Designing a minibinder against a Cellvibrionales Nudix hydrolase domain-containing protein

The target is a Nudix hydrolase domain-containing protein from Cellvibrionales.

Target sequence: MKNLSTKHYKTARCILYAEDKFLLAIHHHAKAKSKGKWGLPGGRTESGEHLEDTVRRELTEELKIHVGDLHKIGDYPHNDRWHRIYGAECHGQIQSFDRKELQEIAWYSLDQVFGLHESHQLHAGWEYAAMCEFERILNPVELI

Starting binder sequence: MIEFKARMLNGMGFDITEEEVRLIIEFAVEQGVTDVSPDAEYMQSPEHQKFVRKLLKKLGRSEKDLDEFVVIVPHLRHSIKEYAKILQ

The predicted pose of the binder on its target:
């Protein structure tokens, strides 16, 4: 098995967190099975682009925001390629979004995201699991 | 907690039971496999695949499930580490 380069990744996406809520978006150009479902901001990698730069570019384009540190969450398979997921704290209000790319955005609590997960309203299906991971990174309290 | 992890994995499209989740956690700790990673390079590594093949035999599953279980195991990495701490 070879070391994976950035060309082995289809997309990079970001979990945005603020005030105990997570941002989800509906992308206009989702495939038929995922149309109208809630997913993460982000998108396809471009040639020669590092994955963190993909995320920062997409957040600027889609949501008109910049974030500080990106926390690596992990990789999720898509056929013979991968989706890279990062998390970031969002320190300001999102004032607008690109309505050519996004149909809608909304902030959900983790419990609400679980509801979407159970009712098959999440675009990829792994968004809830990735958010649980990010919450652990943000709140590294050892529970008994 | 095991029930919750199984439900999370089922919602992702994985066919796995609560008992299998428990067995994965216990077996990983028993085998000293406690530093699993959510990175694609790790999930595709020969070492990880070798462990997952042992796990599949333990679970009574066949090689056809390898691609799923190489992903499932890292999703349980925190539970594996917690269980390892409890046994120390």
């Amino acid at each position: 098995m070879k070391n994976l380069s950035t060309k082995h990744y289809k997309t990079a996406r970001c979990i945005l967190y603020a005030e105990d809520k997570f941002l989800l978006a509906i992308h206009h150009h989702a495939k038929a099975k995922s149309k109208g479902k809630w997913g993460l901001p982000g998108g396809r990698t471009e040639s020669g682009e590092h994955l963190e730069d993909t995320v920062r570019r997409e957040l600027t384009e889609e949501l008109k925001i910049h974030v500080g540190d990106l926390h690596k969450i992990g990789d999720y398979p898509h056929n013979d390629r991968w989706h890279r997921i990062y998390g970031a704290e969002c320190h300001g209000q999102i004032q607008s979004f690109d309505r050519k790319e996004l149909q809608e955005i909304a902030w959900y609590s983790l419990d609400q995201v679980f509801g979407l997960h159970e009712s098959h309203q999440l675009h990829a299906g792994w968004e809830y699991a990735a958010m649980c991971e990010f919450e652990r990174i943000l709140n590294p309290v050892e529970l008994i | 907690m095991i029930e919750f992890k199984a439900r999370m994995l089922n919602g992702m499209g994985f066919d796995i039971t609560e008992e299998e989740v428990r067995l994965i956690i216990e077996f990983a700790v028993e085998q000293g496999v406690t530093d699993v990673s959510p990175d694609a390079e790790y999930m595709q590594s020969p070492e990880h695949q070798k462990f997952v093949r042992k796990l599949l035999k333990k679970l009574g599953r066949s090689e056809k499930d390898l691609d799923e279980f190489v992903v499932i195991v890292p999703h349980l990495r925190h539970s594996i580490k917690e269980y390892a701490k409890i046994l120390q």

Every structure and binding effect described here is a computational prediction, and none is a measurement.

1. Binder Q44, in helix 3, rests against target W82. Which direction is binding predicted to move with Q44M? Upward. The methionine keeps the W82 contact and also reaches target L4. A nonpolar side chain probably suits the face of the tryptophan better than a polar amide does. Q44M is carried forward in the best design so far.

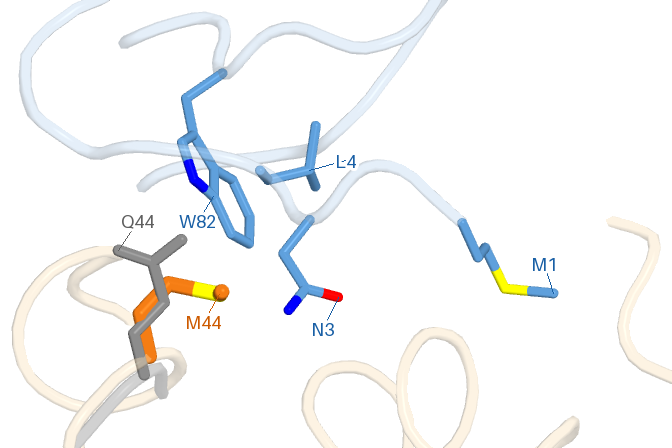
Q44M beside target L4 and W82, with the old side chain in gray, the new one in orange and target residues in blue. Dashes in these pictures mark polar contacts in a single prediction; a bond that most other predictions lack is treated as absent in the text.

2. Binder A40, also in helix 3, sits against target D75 and W82 and hydrogen-bonds to D75 through its backbone. Is A40N a neutral change for predicted binding? No, it is strongly detrimental. The asparagine keeps those contacts and adds a hydrogen bond to target Y9, so the contacts alone do not explain the drop. The site may be too snug for a larger, polar group. A40 stays.

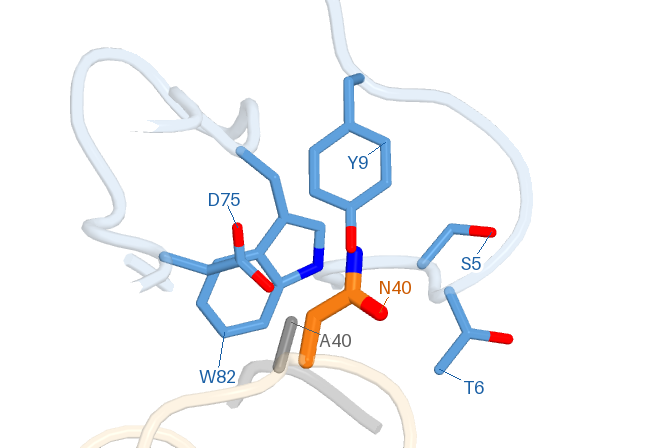
A40N with target Y9, D75 and W82.

3. In helix 1, binder F4 lies against target F114 and Y128, while binder R7 touches F114 and forms a salt bridge with target E118. Binder M44 contacts target L4 and W82, and binder R77 pairs with target E133. What is the expected outcome of F4Y+R7Y+M44I+R77G relative to the best design so far? Binding is likely much impaired. The binder shifts, Y4 meets target C132 instead, I44 keeps only W82, and both salt bridges vanish. Binder M8 also loses its backbone hydrogen bond to target H117. The lost charge pairs are plausible causes, but no substitution can be singled out, and none is kept.

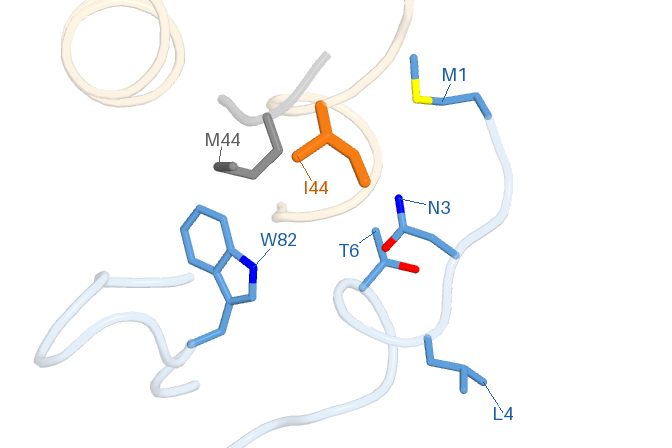
M44I with target L4, T6 and W82.

4. Binder M44 spans target L4 and W82. Is M44V predicted to be harmful or helpful? Neither, apparently. The shorter valine gives up L4 but still leans on W82, which suggests that nonpolar contact with the tryptophan matters more than reach. The best design so far retains M44.

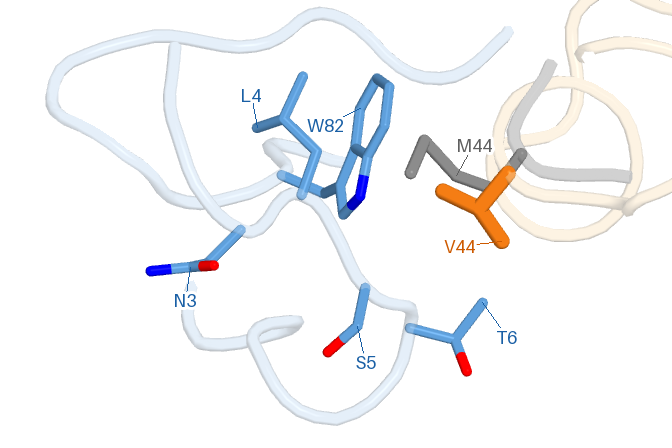
M44V near target L4 and W82.

5. Binder F4 contacts target F114 and Y128. In the binder's helix 3, E41 touches target T6, M43 covers target D75 and W82, and M44 meets target L4 and W82. How does F4Y+E41Q+M43Y+M44K fare in the prediction against the best design so far? It fares far worse. No reliable bound arrangement emerges, so there are no new contacts to read. Putting a charge and extra bulk beside W82 could be costly, but the changes at 4 and 41 could equally be responsible. All are dropped.

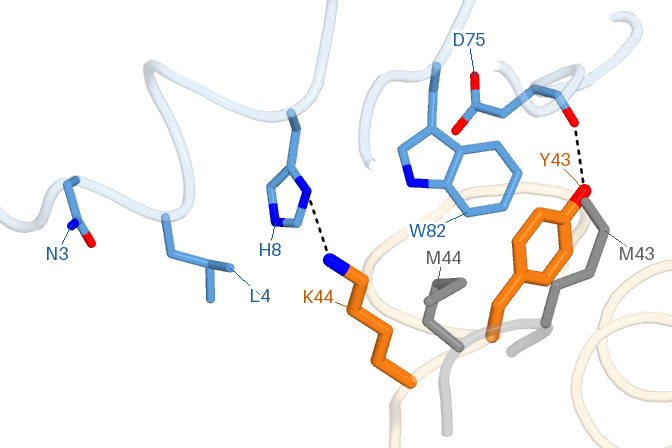
M43Y and M44K with target L4, D75 and W82.

6. Binder D67, in helix 5, only grazes target M1 and K2. Which direction does computed binding move with D67E? Nowhere; it stays about flat. The longer glutamate reaches K2 and hydrogen-bonds to its backbone. The end of the target chain is probably mobile and exposed to water, so a bond there may be worth little. D67 stays.

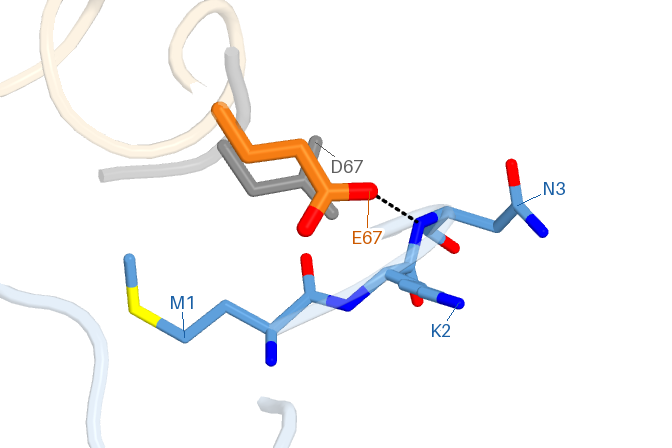
D67E beside target M1, K2 and N3.

7. Binder M8, in helix 1, touches target A129 and makes a backbone hydrogen bond with target H117. Is M8F neutral as far as predicted binding goes? No, it is detrimental. The ring lies against target Y128 and A129, but the H117 bond disappears and neighbouring binder R7 comes off target F114. A rigid ring probably displaces the helix where flexible methionine can adapt. M8 stays.

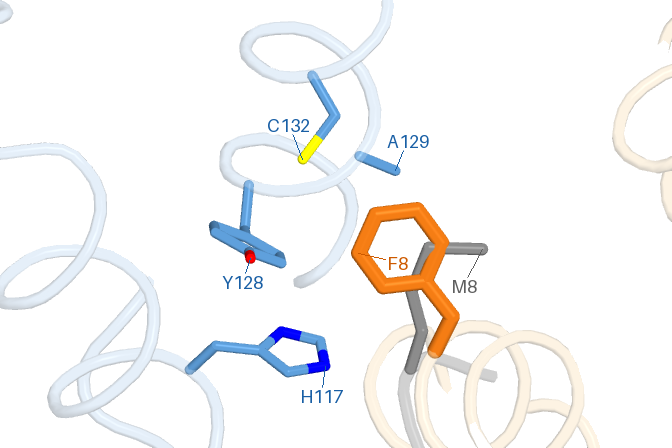
M8F among target H117, Y128, A129 and C132.

8. Binder G11 passes close to target H117, H120 and G125, with little direct contact. What binding outcome is expected for G11A relative to the best design so far? It is likely impaired. The alanine itself makes little contact, and although binder M12 and R77 find new partners, helix 1 loses its links from F4 to target F114, R7 to target E118 and M8 to target H117. Even a methyl group seems enough to unseat this helix, so G11 stays.

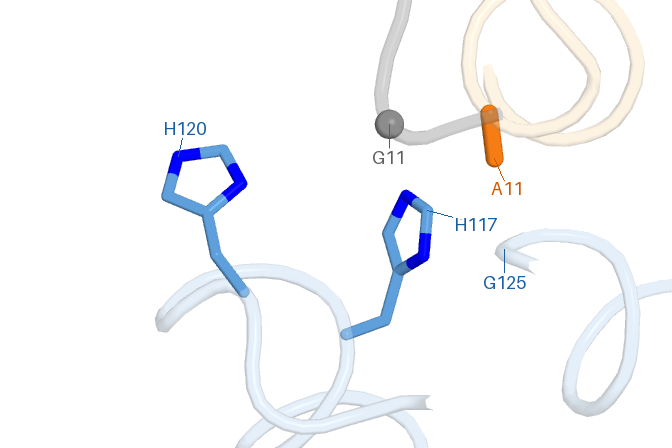
G11A near target H117, H120 and G125.

9. Binder F4 rests on target F114 and Y128, and binder D39, in a loop, forms a salt bridge with target K72 while lying near the like-charged target D75. Binder E41 touches target T6, and binder V71 meets target P77 and W82. Is F4Y+D39K+E41W+V71I harmful or helpful to modelled binding? Very harmful, apparently. The binder finds no dependable placement. Lysine at 39 could repel K72, but this design also shares F4Y and the loss of E41 with design 5, so the cause is unresolved. None is kept.

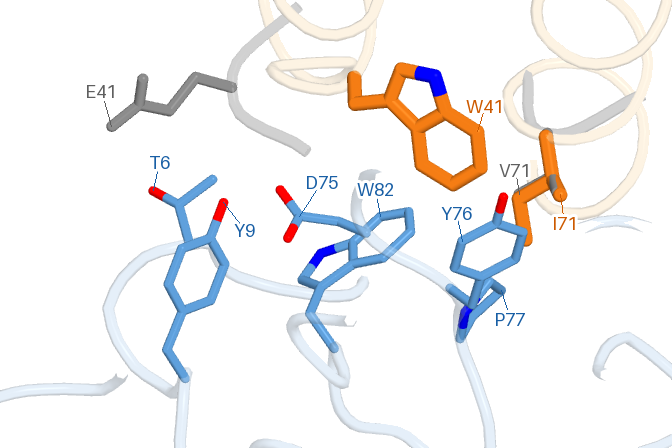
V71I and E41W laid onto the earlier design's pose, with target T6, Y9, P77 and W82.

10. Binder R7 lies along target F114 and pairs with target E118. How is R7Q predicted to fare compared with the best design so far? It fares far worse. Glutamine only brushes target F114, H117 and E118. Shorter and uncharged, it appears to replace neither the arginine's salt bridge nor the packing of its long stem. R7 stays.

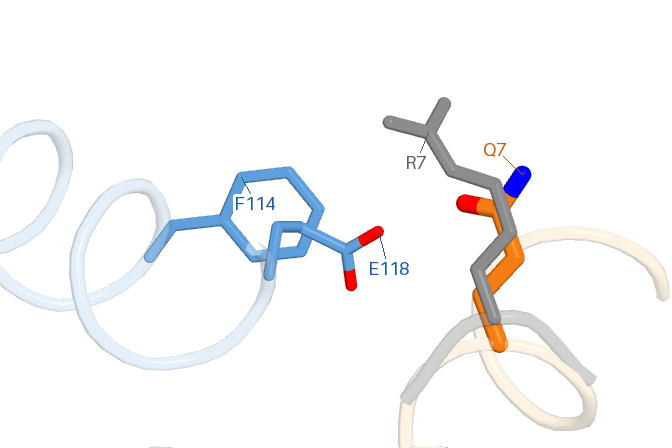
R7Q with target F114 and E118.

11. Binder P38, in the loop before helix 3, touches target G74 and forms a backbone-to-backbone hydrogen bond with target D75. Which way is binding expected to move with P38I? Nowhere much. Isoleucine keeps both interactions and extends to target Y76 and E133, while binder E41 loses target T6 and binder K5 nears the like-charged target R136. These changes may cancel, or the backbone bond may simply matter more than the side chain. The substitution is not adopted.

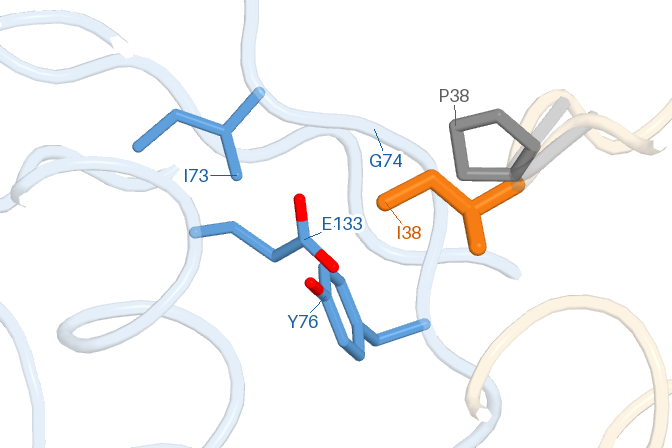
P38I with target G74, Y76 and E133.

12. Binder R7 offers a nonpolar stem to target F114 and a charged tip to target E118. Is R7L a neutral change in the prediction? No, it is detrimental, though less so than R7Q. Leucine preserves the F114 contact but cannot form the salt bridge. Together, the two designs suggest that both parts of the arginine contribute, and it is retained.

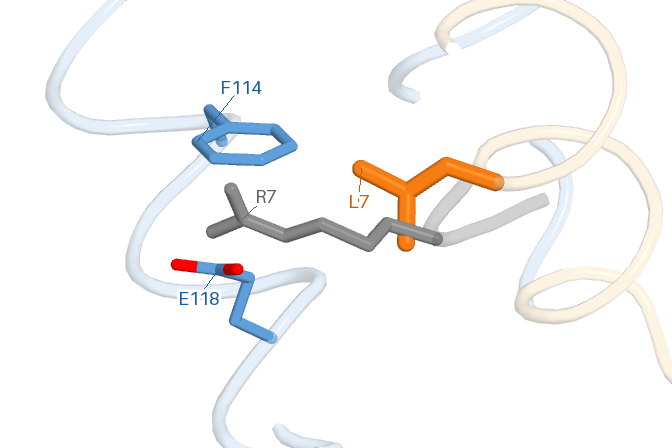
R7L with target F114 and E118.

13. Binder V71, in helix 5, sits against target P77 and W82. What is the expected binding outcome of V71L relative to the best design so far? It is likely improved. Leucine has the same partners, so the contacts offer no clear explanation. It may fit them more closely in this design, or help because it favors a helix more than valine does. V71L joins Q44M in the best design so far.

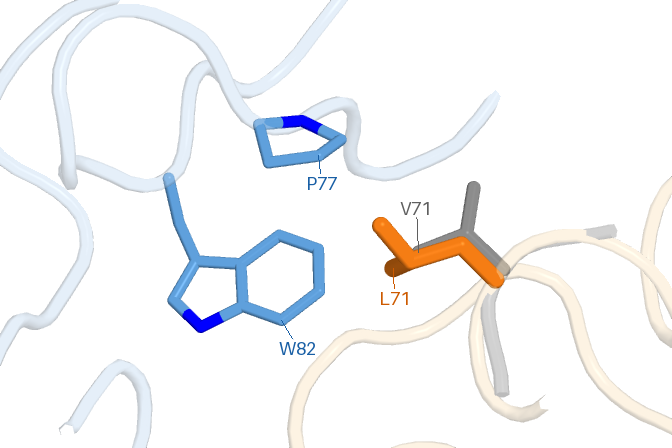
V71L against target P77 and W82.

14. Binder M12, in helix 1, lies against target W126 and A129. Is M12N computed to be harmful or helpful? Very harmful, apparently. The asparagine makes no lasting contact, the binder shifts, and binder F4 leaves target F114. A short polar group probably cannot cover the nonpolar patch that helps position this helix. M12 stays.

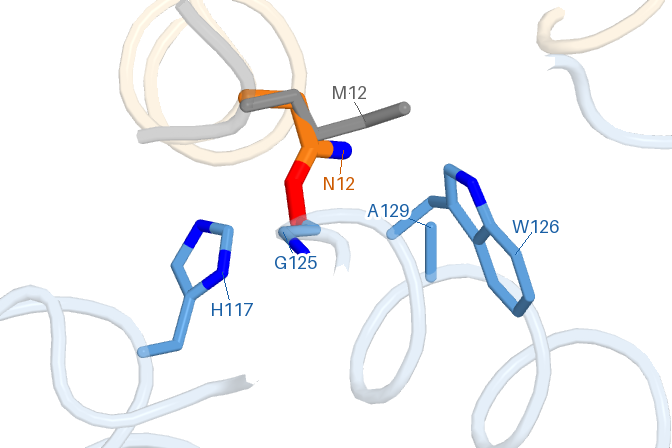
M12N near target G125, W126 and A129.

15. Binder D35 and S79 have no consistent target contact. Binder P38 touches target G74 and bonds to the backbone of target D75, while binder H75 rests on target Y76. How does D35G+P38L+H75Q+S79T fare in predicted binding against the best design so far? It fares better. L38 keeps the backbone bond and trades G74 for target E133, Q75 only skims target Y76 and A129, and G35 and T79 stay out of the interface. The contacts do not explain the gain, and no single substitution can take the credit. All four are carried forward.

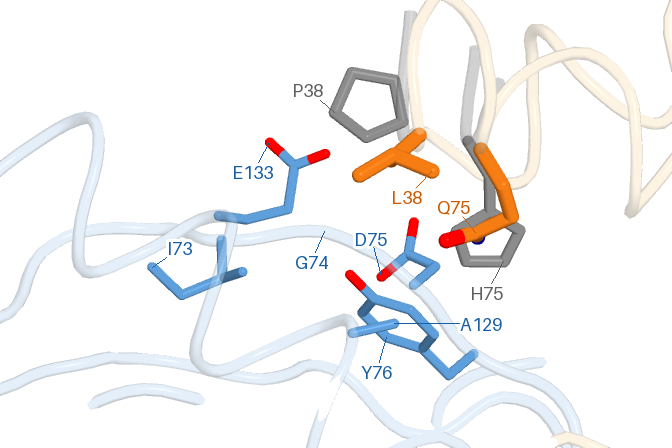
P38L and H75Q with target G74, D75, Y76, A129 and E133.

16. Binder E41 now makes only glancing contact with target Y9. Which direction does predicted binding move with E41M? Sharply downward. No trustworthy bound structure results, which so faint a contact does not explain. The glutamate might stabilize the start of helix 3 or be attracted to positive charges near the target's N-terminus. E41 stays.

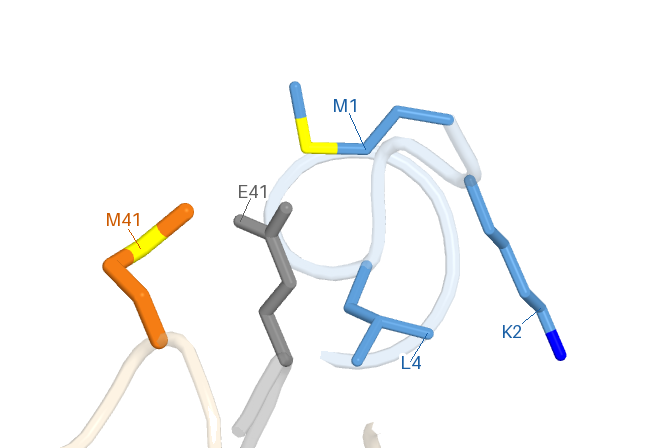
E41M laid onto the earlier design's pose, near target M1, K2 and L4.

17. With binder E41 still just brushing target Y9, is E41K a neutral change for modelled binding? No, it is strongly detrimental, and again the binder has no convincing placement. Since uncharged methionine also does badly, losing the glutamate is a likelier cause than adding a positive charge. That loss may also contribute in designs 5 and 9. E41 is kept.

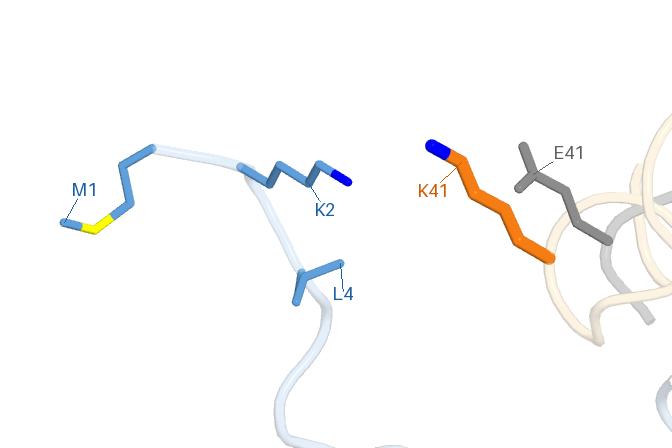
E41K near target M1, K2 and L4.

18. Binder L71 contacts target P77 and W82. What is expected of the reversion L71V relative to the best design so far? Binding is likely comparable. Valine keeps P77 and exchanges W82 for target M1, while binder M12 loses target A129. Leucine's earlier advantage may therefore depend on the surrounding sequence, which changed in design 15. L71 stays.

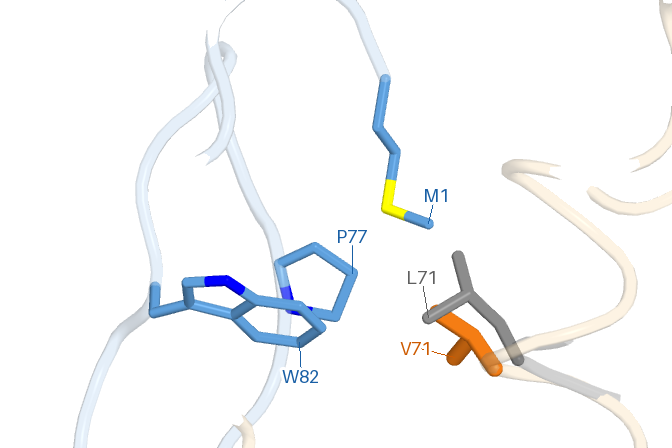
L71V with target M1, P77 and W82.

The best design overall is design 15, which carries D35G+P38L+Q44M+V71L+H75Q+S79T. It is predicted to bind far better than the starting design, with a confidently modelled interface.

Final binder sequence: MIEFKARMLNGMGFDITEEEVRLIIEFAVEQGVTGVSLDAEYMMSPEHQKFVRKLLKKLGRSEKDLDEFVLIVPQLRHTIKEYAKILQ

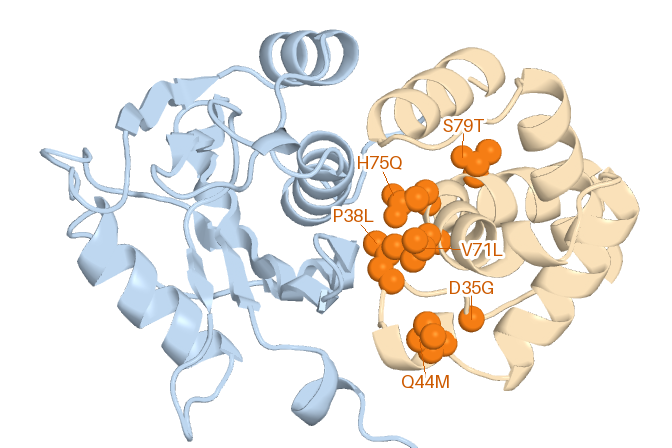
The whole final complex, with the target in pale blue, the binder in pale orange and side chains that differ from the start as orange spheres.

What do the predictions favor against this target? On the target's helical face, they favor a closely seated binder helix 1: arginine at 7 for target F114 and E118, flexible methionine at 8 against target H117, Y128 and A129, glycine at 11, and a long nonpolar side chain at 12 for target W126. Binder F4 completes this patch. Every design with tyrosine there does badly, though that substitution is never tested alone.

Along the target's strands, the predictions favor a small residue at binder position 40 and nonpolar side chains at 44 and 71 around target W82, which binder M43 also covers. Position 38 tolerates different nonpolar residues while keeping its backbone bond to target D75. The final model also pairs binder D39 with target K72, and binder R77 and H78 with target E133, although their separate contributions are untested.

The predictions argue against extra bulk at binder positions 8, 11 and 40, a short polar residue at 12, and replacing R7 or E41, however little E41 seems to touch. An added hydrogen bond alone, as at 40 or 67, brings no predicted gain.